A binder for this site on a serine hydrolase family protein from Microbacteriaceae faces a mixed chemical problem. The surface joins a β-strand, whose backbone offers hydrogen bonds, to a helical patch rich in proline and alanine, with polar and acidic side chains around them. Any partner must cover nonpolar atoms while compensating the polar groups from which it displaces water.

Target sequence: MSPRIVVAHGYLASPKKHWFPWLVDQYAPGVVQIPALPNSTRPQPGQWLDTMRDAVGEVNDDTILIGHSLGSITTLRMLAQWPRPWTLRGLILVAGFAQPLPNLPKLDPFTTAPLDVEVILDGARQRHVLGSDNDTTVAPPITAALAQGLEAPLTVIPGGGHFVERQGCRSLPELLPVLDRMLSADLHTGR

Starting binder sequence: MTLRGEIIDADPEAVVAYQEQVAAWFAARGQRVTIVVTVTDRDGRPYDEITLEDGEVTIKELR

In silico complex, binder last:
């Protein structure tokens, strides 16, 4: 299997922030791709969707998608709009949300349209959500609600904050067991 | 409604604090939740299951 991992970064971020370089270093060159999503300080949903769609190029059983924060809902919307049928090896959402954040109303355009969750459940059968107990950007219950709505296992990392480098997050080793499981799974019967 | 998750290597009071934060958020929205958390060590092995249901905490040792 020739895995591909594509990471959608979040608000105010870029491909070289936080734990992203660490993740790149865990795999052979070219396995992890992190597209630079445009205008991350004034993000626009359509521009983020277009960039992510173009970078991903194909949704298939060799692809794992990882969304961080605002990149989570961007990844979900991209998948919901992807021409059916498709299958995805794995979907991982780190500090994700799919509802407006009261503390960041400028991001509301990313979350106000309905999301067809059943499309996600049908095509992305391996799903996992990571969060922390002390995220002050995306309140932990919001990430828990995302996991519940996606019928996805939730892993809570004590002290993880928002998984950003200014809070000390330059690696995310808790991703590795999840990625290992997703890469080794037999998906032809995977319910 | 029951929410299930795992938390990595946390003391029971930290798990309950998380569970209470989540339960309060849903309660403010008119929703009643039971929260079941499996506590795992850094090797992925579960060792406690802590349940918050209607304000009551139950701890079940798994090993």
């Amino acid at each position: 299997m020739s895995p591909r991992i594509v990471v959608a970064h979040g608000y105010l971020a870029s491909p070289k922030k936080h734990w992203f370089p660490w993740l790149v270093d865990q795999y052979a060159p070219g396995v992890v791709q992190i597209p630079a999503l445009p205008n991350s300080t004034r993000p626009q949903p359509g521009q983020w969707l277009d960039t992510m769609r173009d970078a991903v190029g194909e949704v298939n059983d060799d692809t794992i998608l990882i969304g961080h924060s605002l990149g989570s809902i961007t990844t979900l919307r991209m998948l919901a709009q992807w021409p059916r049928p498709w299958t995805l090896r794995g979907l991982i959402l780190v500090a994700g949300f799919a509802q407006p954040l009261p503390n960041l109303p400028k991001l509301d355009p990313f979350t106000t349209a309905p999301l067809d969750v059943e499309v996600i459940l049908d095509g992305a059968r391996q799903r996992h959500v990571l969060g922390s107990d002390n995220d002050t950007t995306v309140a932990p219950p919001i990430t828990a609600a995302l996991a519940q709505g996606l019928e996805a296992p939730l892993t809570v990392i004590p002290g993880g904050g928002h998984f950003v480098e200014r809070q000390g997050c330059r690696s995310l080793p808790e991703l590795l067991p999840v990625l290992d499981r997703m890469l080794s799974a037999d998906l032809h019967t995977g319910r | 409604m029951t929410l299930r998750g795992e938390i990595i290597d946390a003391d029971p009071e930290a798990v309950v604090a998380y569970q209470e934060q989540v339960a309060a958020w849903f309660a403010a929205r008119g929703q009643r939740v039971t929260i079941v958390v499996t506590v795992t060590d850094r090797d992925g092995r579960p060792y406690d299951e802590i349940t918050l249901e209607d304000g009551e905490v139950t701890i079940k040792e798994l090993r």

All structures and binding effects described here come from computation rather than measurement. The binder has 63 residues, so every higher number belongs to the target. In the starting design, its first strand pairs with the target's strand: Glu6 makes backbone hydrogen bonds to Leu154 and Val156, and Ile8 to Val156. Met1 and Leu3 rest against target Gln148. From the binder's first helix, Tyr18, Gln21, Val22, Trp25 and Phe26 cover the surface around target Pro141, while Arg42 in a loop forms a salt bridge with target Glu174. This design serves as the current lead until a variant displaces it.

In trial 1, Glu6→Asp/Gln21→His/Glu53→Arg looks like a large downgrade when checked in silico. Glu6 originally hydrogen-bonds to target Thr155, Gln21 lies against Pro140 and Pro141, and Glu53, on the third strand, has no stable contact. The variant cannot be placed reliably on the target, so there are no new contacts to compare and no single mutation to blame.

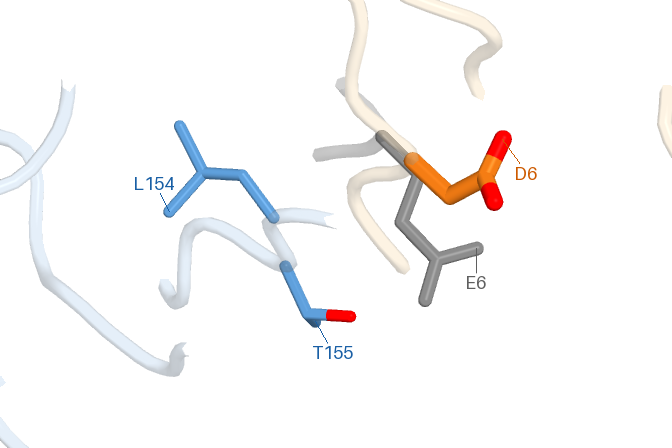
Glu6→Asp, overlaid on the earlier pose near target Leu154 and Thr155, with the old side chain gray, the new one orange and target residues blue. Dashes in these pictures mark polar contacts in a single prediction; the discussion ignores those that don't recur across predictions.

For the binder carrying Arg4→Phe/Ile7→Phe in trial 2, predicted association is strongly disfavored relative to the current lead. Position 4 still only grazes target Leu154, and Phe7 meets Val156 and Pro158 as isoleucine did. However, Ile8 loses its backbone bond to Val156, Glu6 its packing against Thr155, and Gln21 its contact with Pro141. Gln21 gains a bond to the Asp133 backbone and Phe26 reaches Pro141, but these apparently do not offset the disturbed strand pairing.

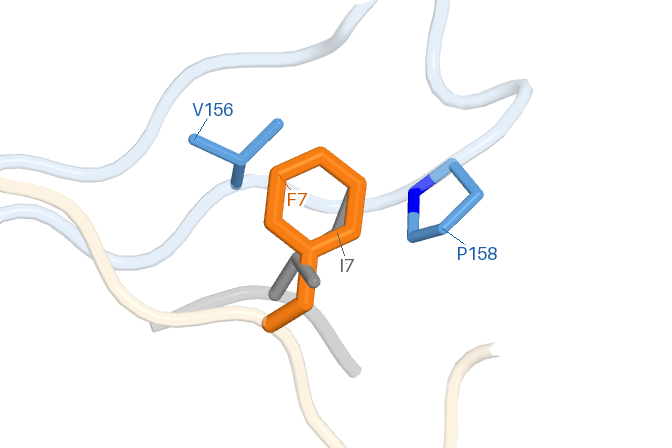
Ile7→Phe beside target Val156 and Pro158.

Against the current lead, Glu6→Trp/Val22→Arg in trial 3 is predicted to lose heavily on binding. The mutations put a bulky ring in the paired strand and a long, charged side chain where valine touched target Pro141. Either could be disruptive, but the modelled complex is too uncertain to distinguish them.

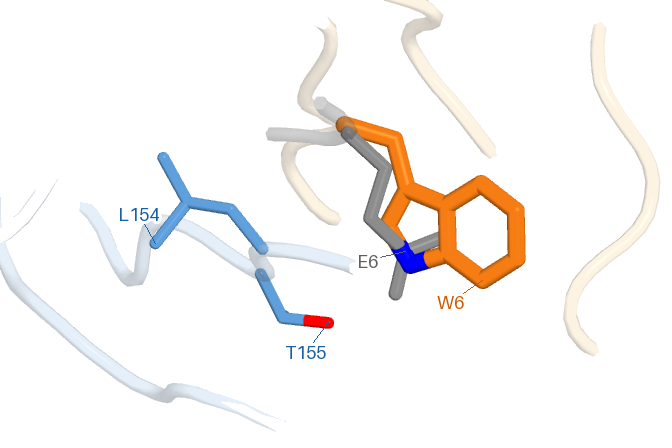
Glu6→Trp, overlaid on the earlier pose, with target Leu154 and Thr155.

In trial 4, Gly5→Val/Ala14→Gln reads as a gain for predicted binding. Glycine scarcely reached target Leu154, whereas Val5 sits against both Leu154 and Val156. Gln14, in the helix, adds only a glancing contact with Pro158 where alanine had none. Valine suits a β-strand and supplies nonpolar surface, making it the likelier contributor, although it is not tested alone. Both mutations are carried forward.

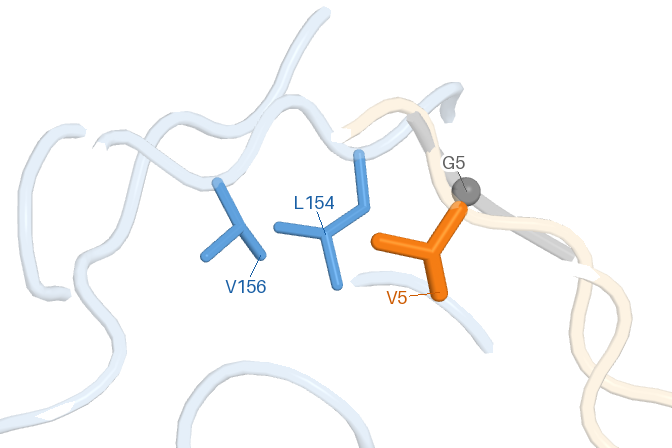
Gly5→Val beside target Leu154 and Val156.

Leu3→Ala/Ile7→Leu/Gln14→Val, in trial 5, greatly weakens predicted binding. Ala3 retains little of leucine's contact with target Gln148, and Leu7 keeps Val156 but lets go of Pro158. Val14 now lies against that proline, yet this seems insufficient to replace the packing lost along the binder's strand.

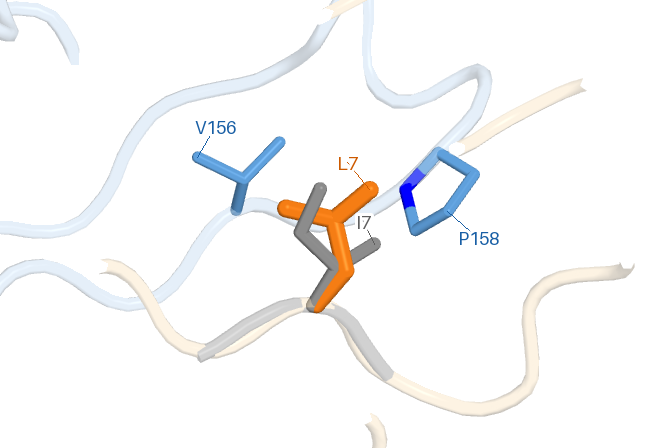
Ile7→Leu with target Val156 and Pro158.

Evaluated computationally, Val5→Phe/Gln21→Glu in trial 6 appears to be a major step down. Phe5 keeps target Leu154 but exchanges Val156 for Ala144, which binder Val22 also now touches. Glu21 holds Pro141, loses Pro140 and brings a negative charge near target Asp133. Either the oversized ring or that charge might account for the loss.

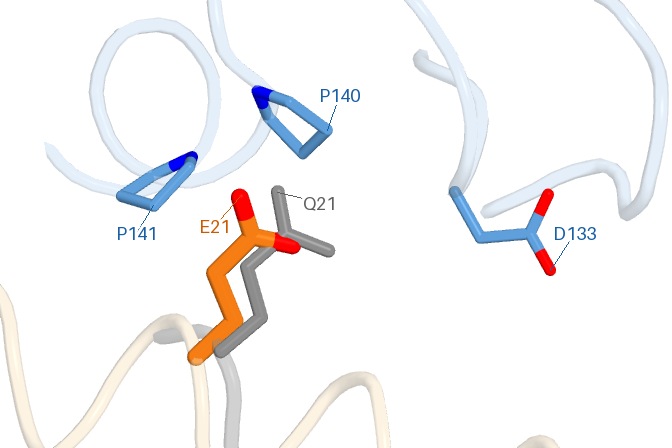
Gln21→Glu near target Asp133, Pro140 and Pro141.

With Gln21→Phe/Trp25→Phe in trial 7, modelled association is much less favorable than for the current lead. In the lead, Trp25 spans target Gln99, Pro141, Ile142 and Ala145, while Gln21 covers Pro140 and Pro141. The variant yields no dependable arrangement. A smaller ring at 25 and a bulkier one at 21 may both fit this surface poorly.

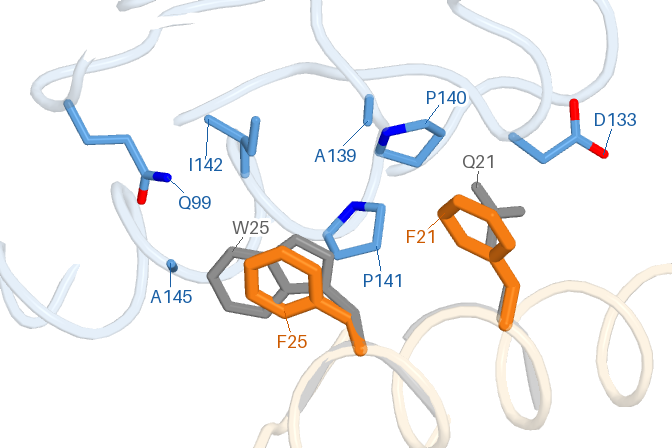
Trp25→Phe and Gln21→Phe, overlaid on the earlier pose, with target Gln99, Asp133, Ala139, Pro140, Pro141, Ile142 and Ala145.

Against the current lead, Phe26→Tyr in trial 8 is expected to win on binding. Phenylalanine rested against target Ala145, whereas tyrosine only brushes it, so the contacts do not explain the gain. A hydroxyl may simply suit a partly exposed position. Tyr26 is carried forward.

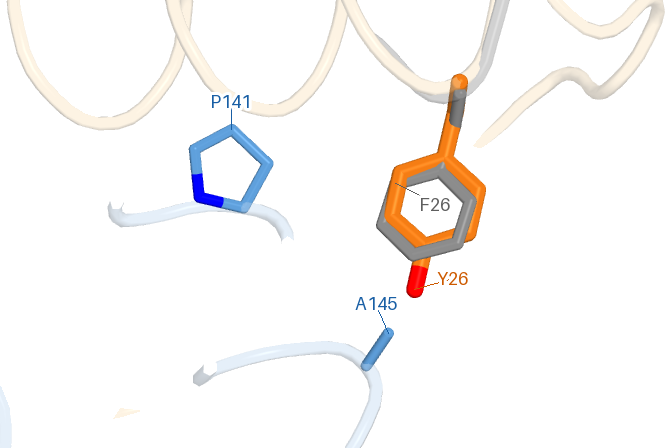
Phe26→Tyr near target Pro141 and Ala145.

In trial 9, Glu6→Asp/Gln21→His amounts to a loss for predicted binding. Asp6 preserves the backbone pairing but, being one methylene shorter, gives up the hydrogen bond and packing with target Thr155. His21 still covers both prolines, yet lacks the bond that Gln21 makes to the target's Asp133 backbone in this lead. These missing polar contacts plausibly explain the decline.

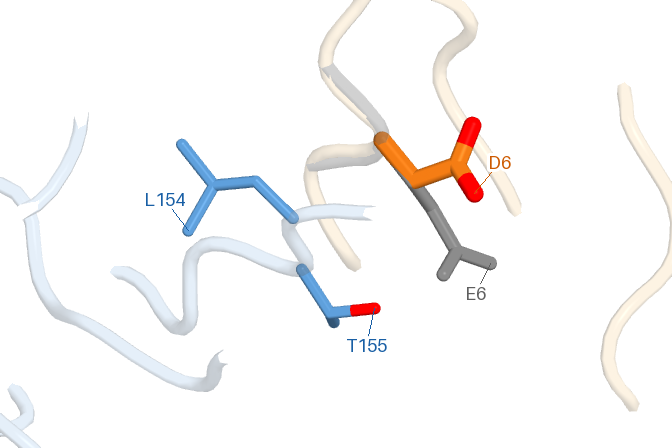
Glu6→Asp beside target Leu154 and Thr155.

Leu3→Tyr, in trial 10, sharply weakens computed binding. Tyrosine keeps target Gln148 and extends to Ala144, but binder Trp25 loses Ala145. The larger ring may interfere with the seating of the binder's helix, in which case a contact gained locally is paid for elsewhere.

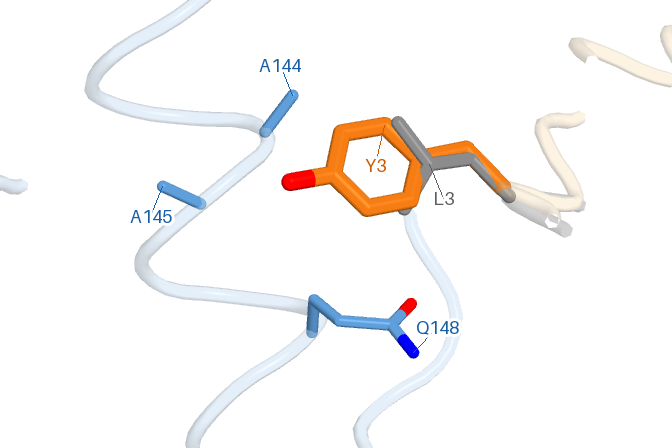
Leu3→Tyr with target Ala144, Ala145 and Gln148.

Checked in silico, Gln21→Val in trial 11 looks like a severe downgrade. Valine retains target Pro141 but reaches neither Pro140 nor the Asp133 backbone, and binder Trp25 again parts from Ala145. A short, β-branched side chain cannot donate glutamine's hydrogen bond and is less suited to a helix, both of which may matter here.

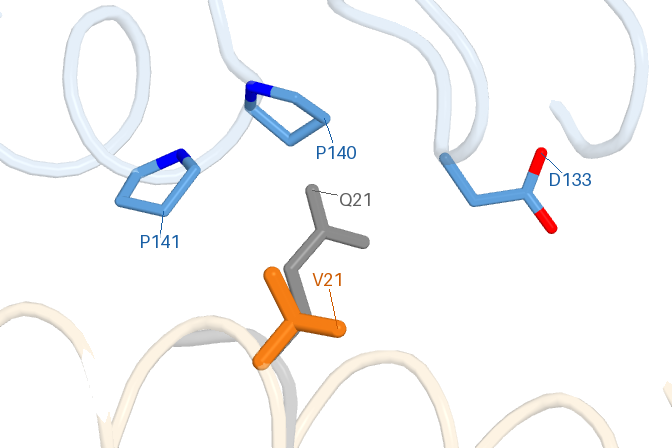
Gln21→Val near target Asp133, Pro140 and Pro141.

For the binder carrying Trp25→Thr in trial 12, association is predicted to be far weaker than for the current lead. The indole covered target Pro141, Ile142 and Ala145, and without it no credible binding geometry emerges. Aromatic faces stack well against proline, and this single mutation suggests that the broad ring anchors the helix in a way threonine cannot.

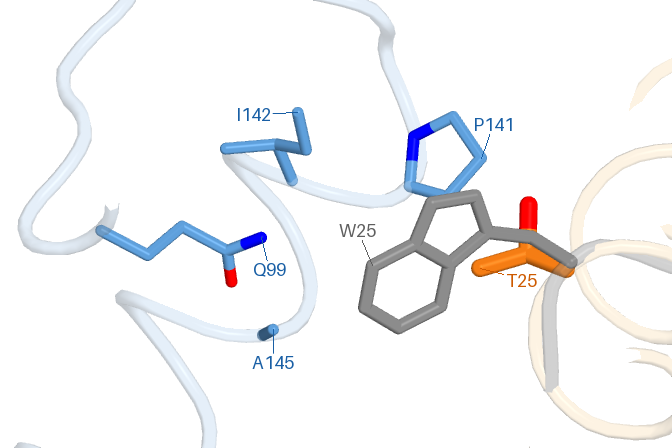
Trp25→Thr, overlaid on the earlier pose, with target Gln99, Pro141, Ile142 and Ala145.

Against the current lead, Met1→Pro/Glu6→Asp/Ile7→Phe in trial 13 likely ties on predicted binding. Pro1 keeps the contact with target Gln148, and Asp6 again maintains the backbone pairing while losing Thr155. Phe7 adds Asp133 to its contacts with Val156 and Pro158, binder Tyr18 gains Pro140, and Tyr26 hydrogen-bonds to Gln148. Gains and losses may cancel, and the lead is unchanged.

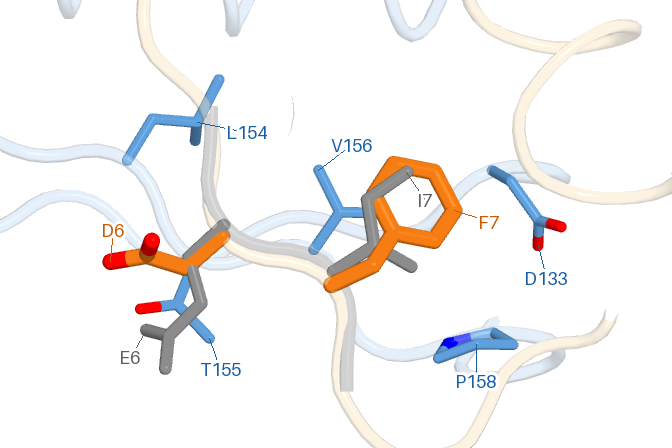
Glu6→Asp and Ile7→Phe with target Asp133, Leu154, Thr155, Val156 and Pro158.

In trial 15's predecessor, trial 14, Glu6→Pro/Ile8→Gln registers as a large loss for predicted binding. Both original residues bond to the target's strand through their backbones, and Ile8 also lies against Thr155 and Glu174. The variant has no trustworthy placement. Proline lacks an amide hydrogen and would be expected to break the pairing, although the loss of isoleucine's nonpolar surface may contribute.

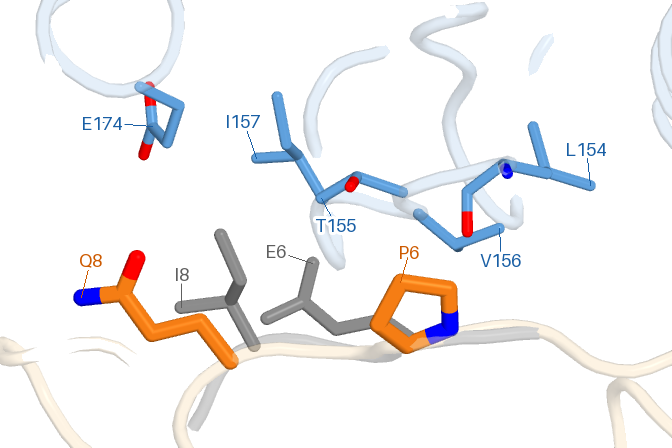
Ile8→Gln and Glu6→Pro, overlaid on the earlier pose, with target Leu154, Thr155, Val156, Ile157 and Glu174.

Ile7→Phe/Glu20→Arg/Val57→Pro, in trial 15, improves predicted binding. As in trial 13, Phe7 reaches target Asp133 as well as Val156 and Pro158, and binder Tyr18 gains Pro140, but here Glu6 remains to engage Thr155. Position 20 in the helix and position 57 in the fourth strand make no lasting target contact before or after. Phe7 offers the most visible explanation, though indirect effects of its companions cannot be excluded, and trial 2 shows that it does not guarantee a gain. All three mutations are carried forward.

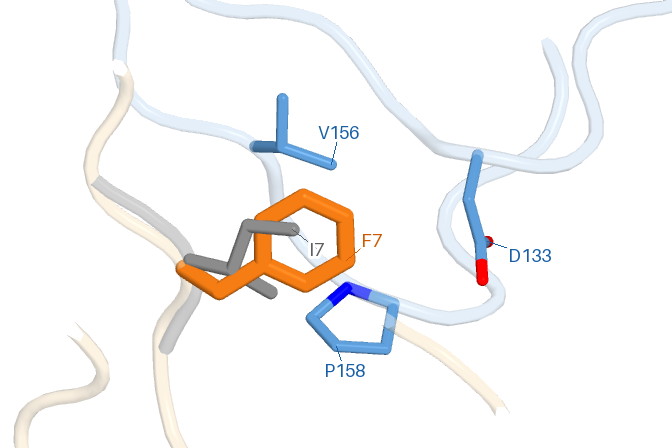
Ile7→Phe with target Asp133, Val156 and Pro158.

By computation, Glu6→Met/Ile8→Phe/Gln21→Glu in trial 16 appears to be a steep downgrade. The binder shifts on the target, and the backbone pairing at positions 6 and 8 disappears. Met6 finds no stable partner, Phe8 merely skims target Gln148 and Glu151, and Glu21 keeps only Pro141. Loss of the strand register is the probable cause, but it cannot be assigned to one mutation.

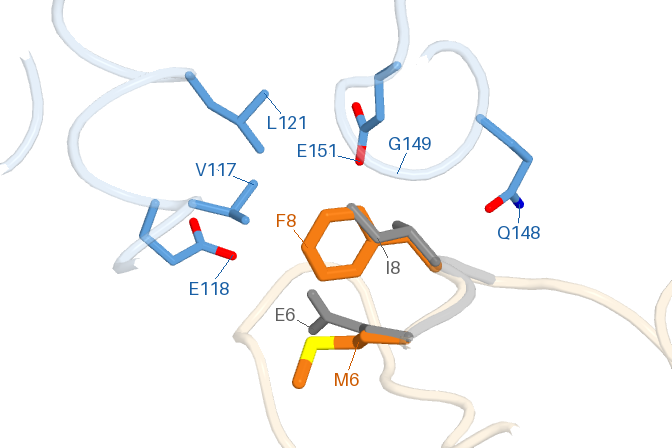
Ile8→Phe and Glu6→Met, with the old binder overlaid on the new pose, near target Val117, Glu118, Leu121, Gln148, Gly149 and Glu151.

With Val5→Ile/Glu6→His/Gln21→Glu in trial 17, modelled association is on par with the current lead, which is retained. His6 reproduces glutamate's backbone bonds and its interactions with target Thr155, while Ile5 loses Val156 and Glu21 loses Pro140. Since Glu21 is tolerated here, the large losses in trials 6 and 16 may owe more to the mutations that accompanied it.

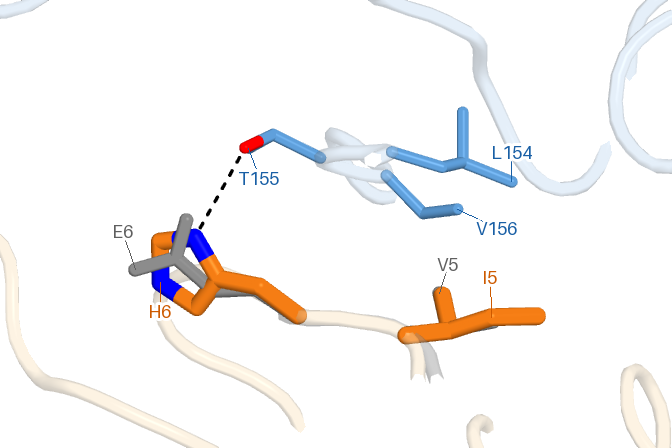
Glu6→His and Val5→Ile with target Leu154, Thr155 and Val156.

Against the current lead, Glu6→Gln in trial 18 is predicted to tie on binding. Glutamine keeps the backbone bonds to target Leu154 and Val156, along with the hydrogen bond and packing at Thr155. Reach and hydrogen bonding therefore seem to matter more than negative charge at this position. The mutation is not adopted.

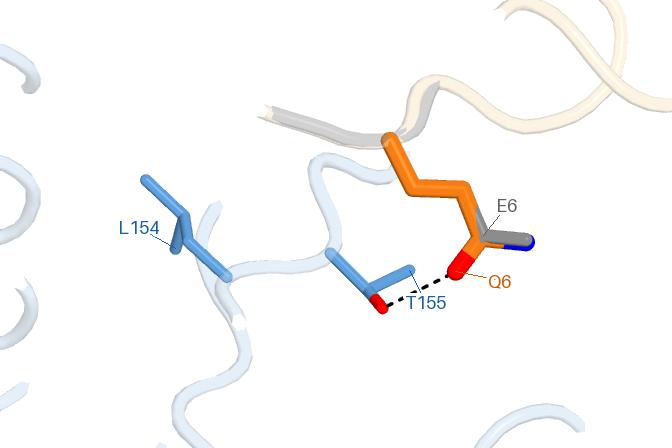
Glu6→Gln beside target Leu154 and Thr155.

The best design overall is the one from trial 15. It carries Gly5→Val/Ile7→Phe/Ala14→Gln/Glu20→Arg/Phe26→Tyr/Val57→Pro, has a confidently modelled interface, and is predicted to bind far better than the starting design.

Final binder sequence: MTLRVEFIDADPEQVVAYQRQVAAWYAARGQRVTIVVTVTDRDGRPYDEITLEDGEPTIKELR

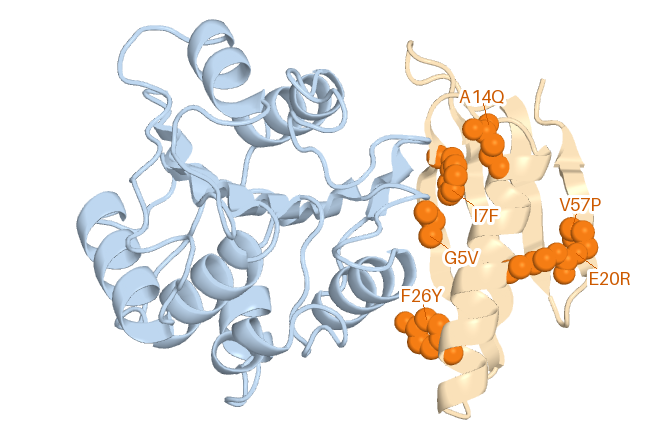
The whole final complex, with the target pale blue, the binder pale orange and the side chains that differ from the start as orange spheres.

The predictions favor a binder that pairs its first strand with target Leu154 to Val156 through the backbones of positions 6 and 8. Position 5 suits a β-branched hydrophobic residue such as valine, and position 6 a polar side chain long enough to engage Thr155, whether glutamate, glutamine or histidine. Phenylalanine at 7 can span Asp133, Val156 and Pro158 provided the pairing survives. Leucine at 3 and isoleucine at 8 are best retained, as every variant replacing them fares much worse.

On the binder's helix, the predictions favor tryptophan at 25 over target Pro141, Ile142 and Ala145, a long polar residue such as glutamine at 21, and tyrosine over phenylalanine at 26. Tyr18, Val22 and the Arg42 salt bridge to target Glu174 also support the modelled interface, although none is tested alone. The clearest things to avoid are tyrosine at 3, valine at 21 and threonine at 25. Evidence from combined mutations also argues against phenylalanine at 5, arginine at 22, and anything likely to disturb the strand pairing, such as proline at 6.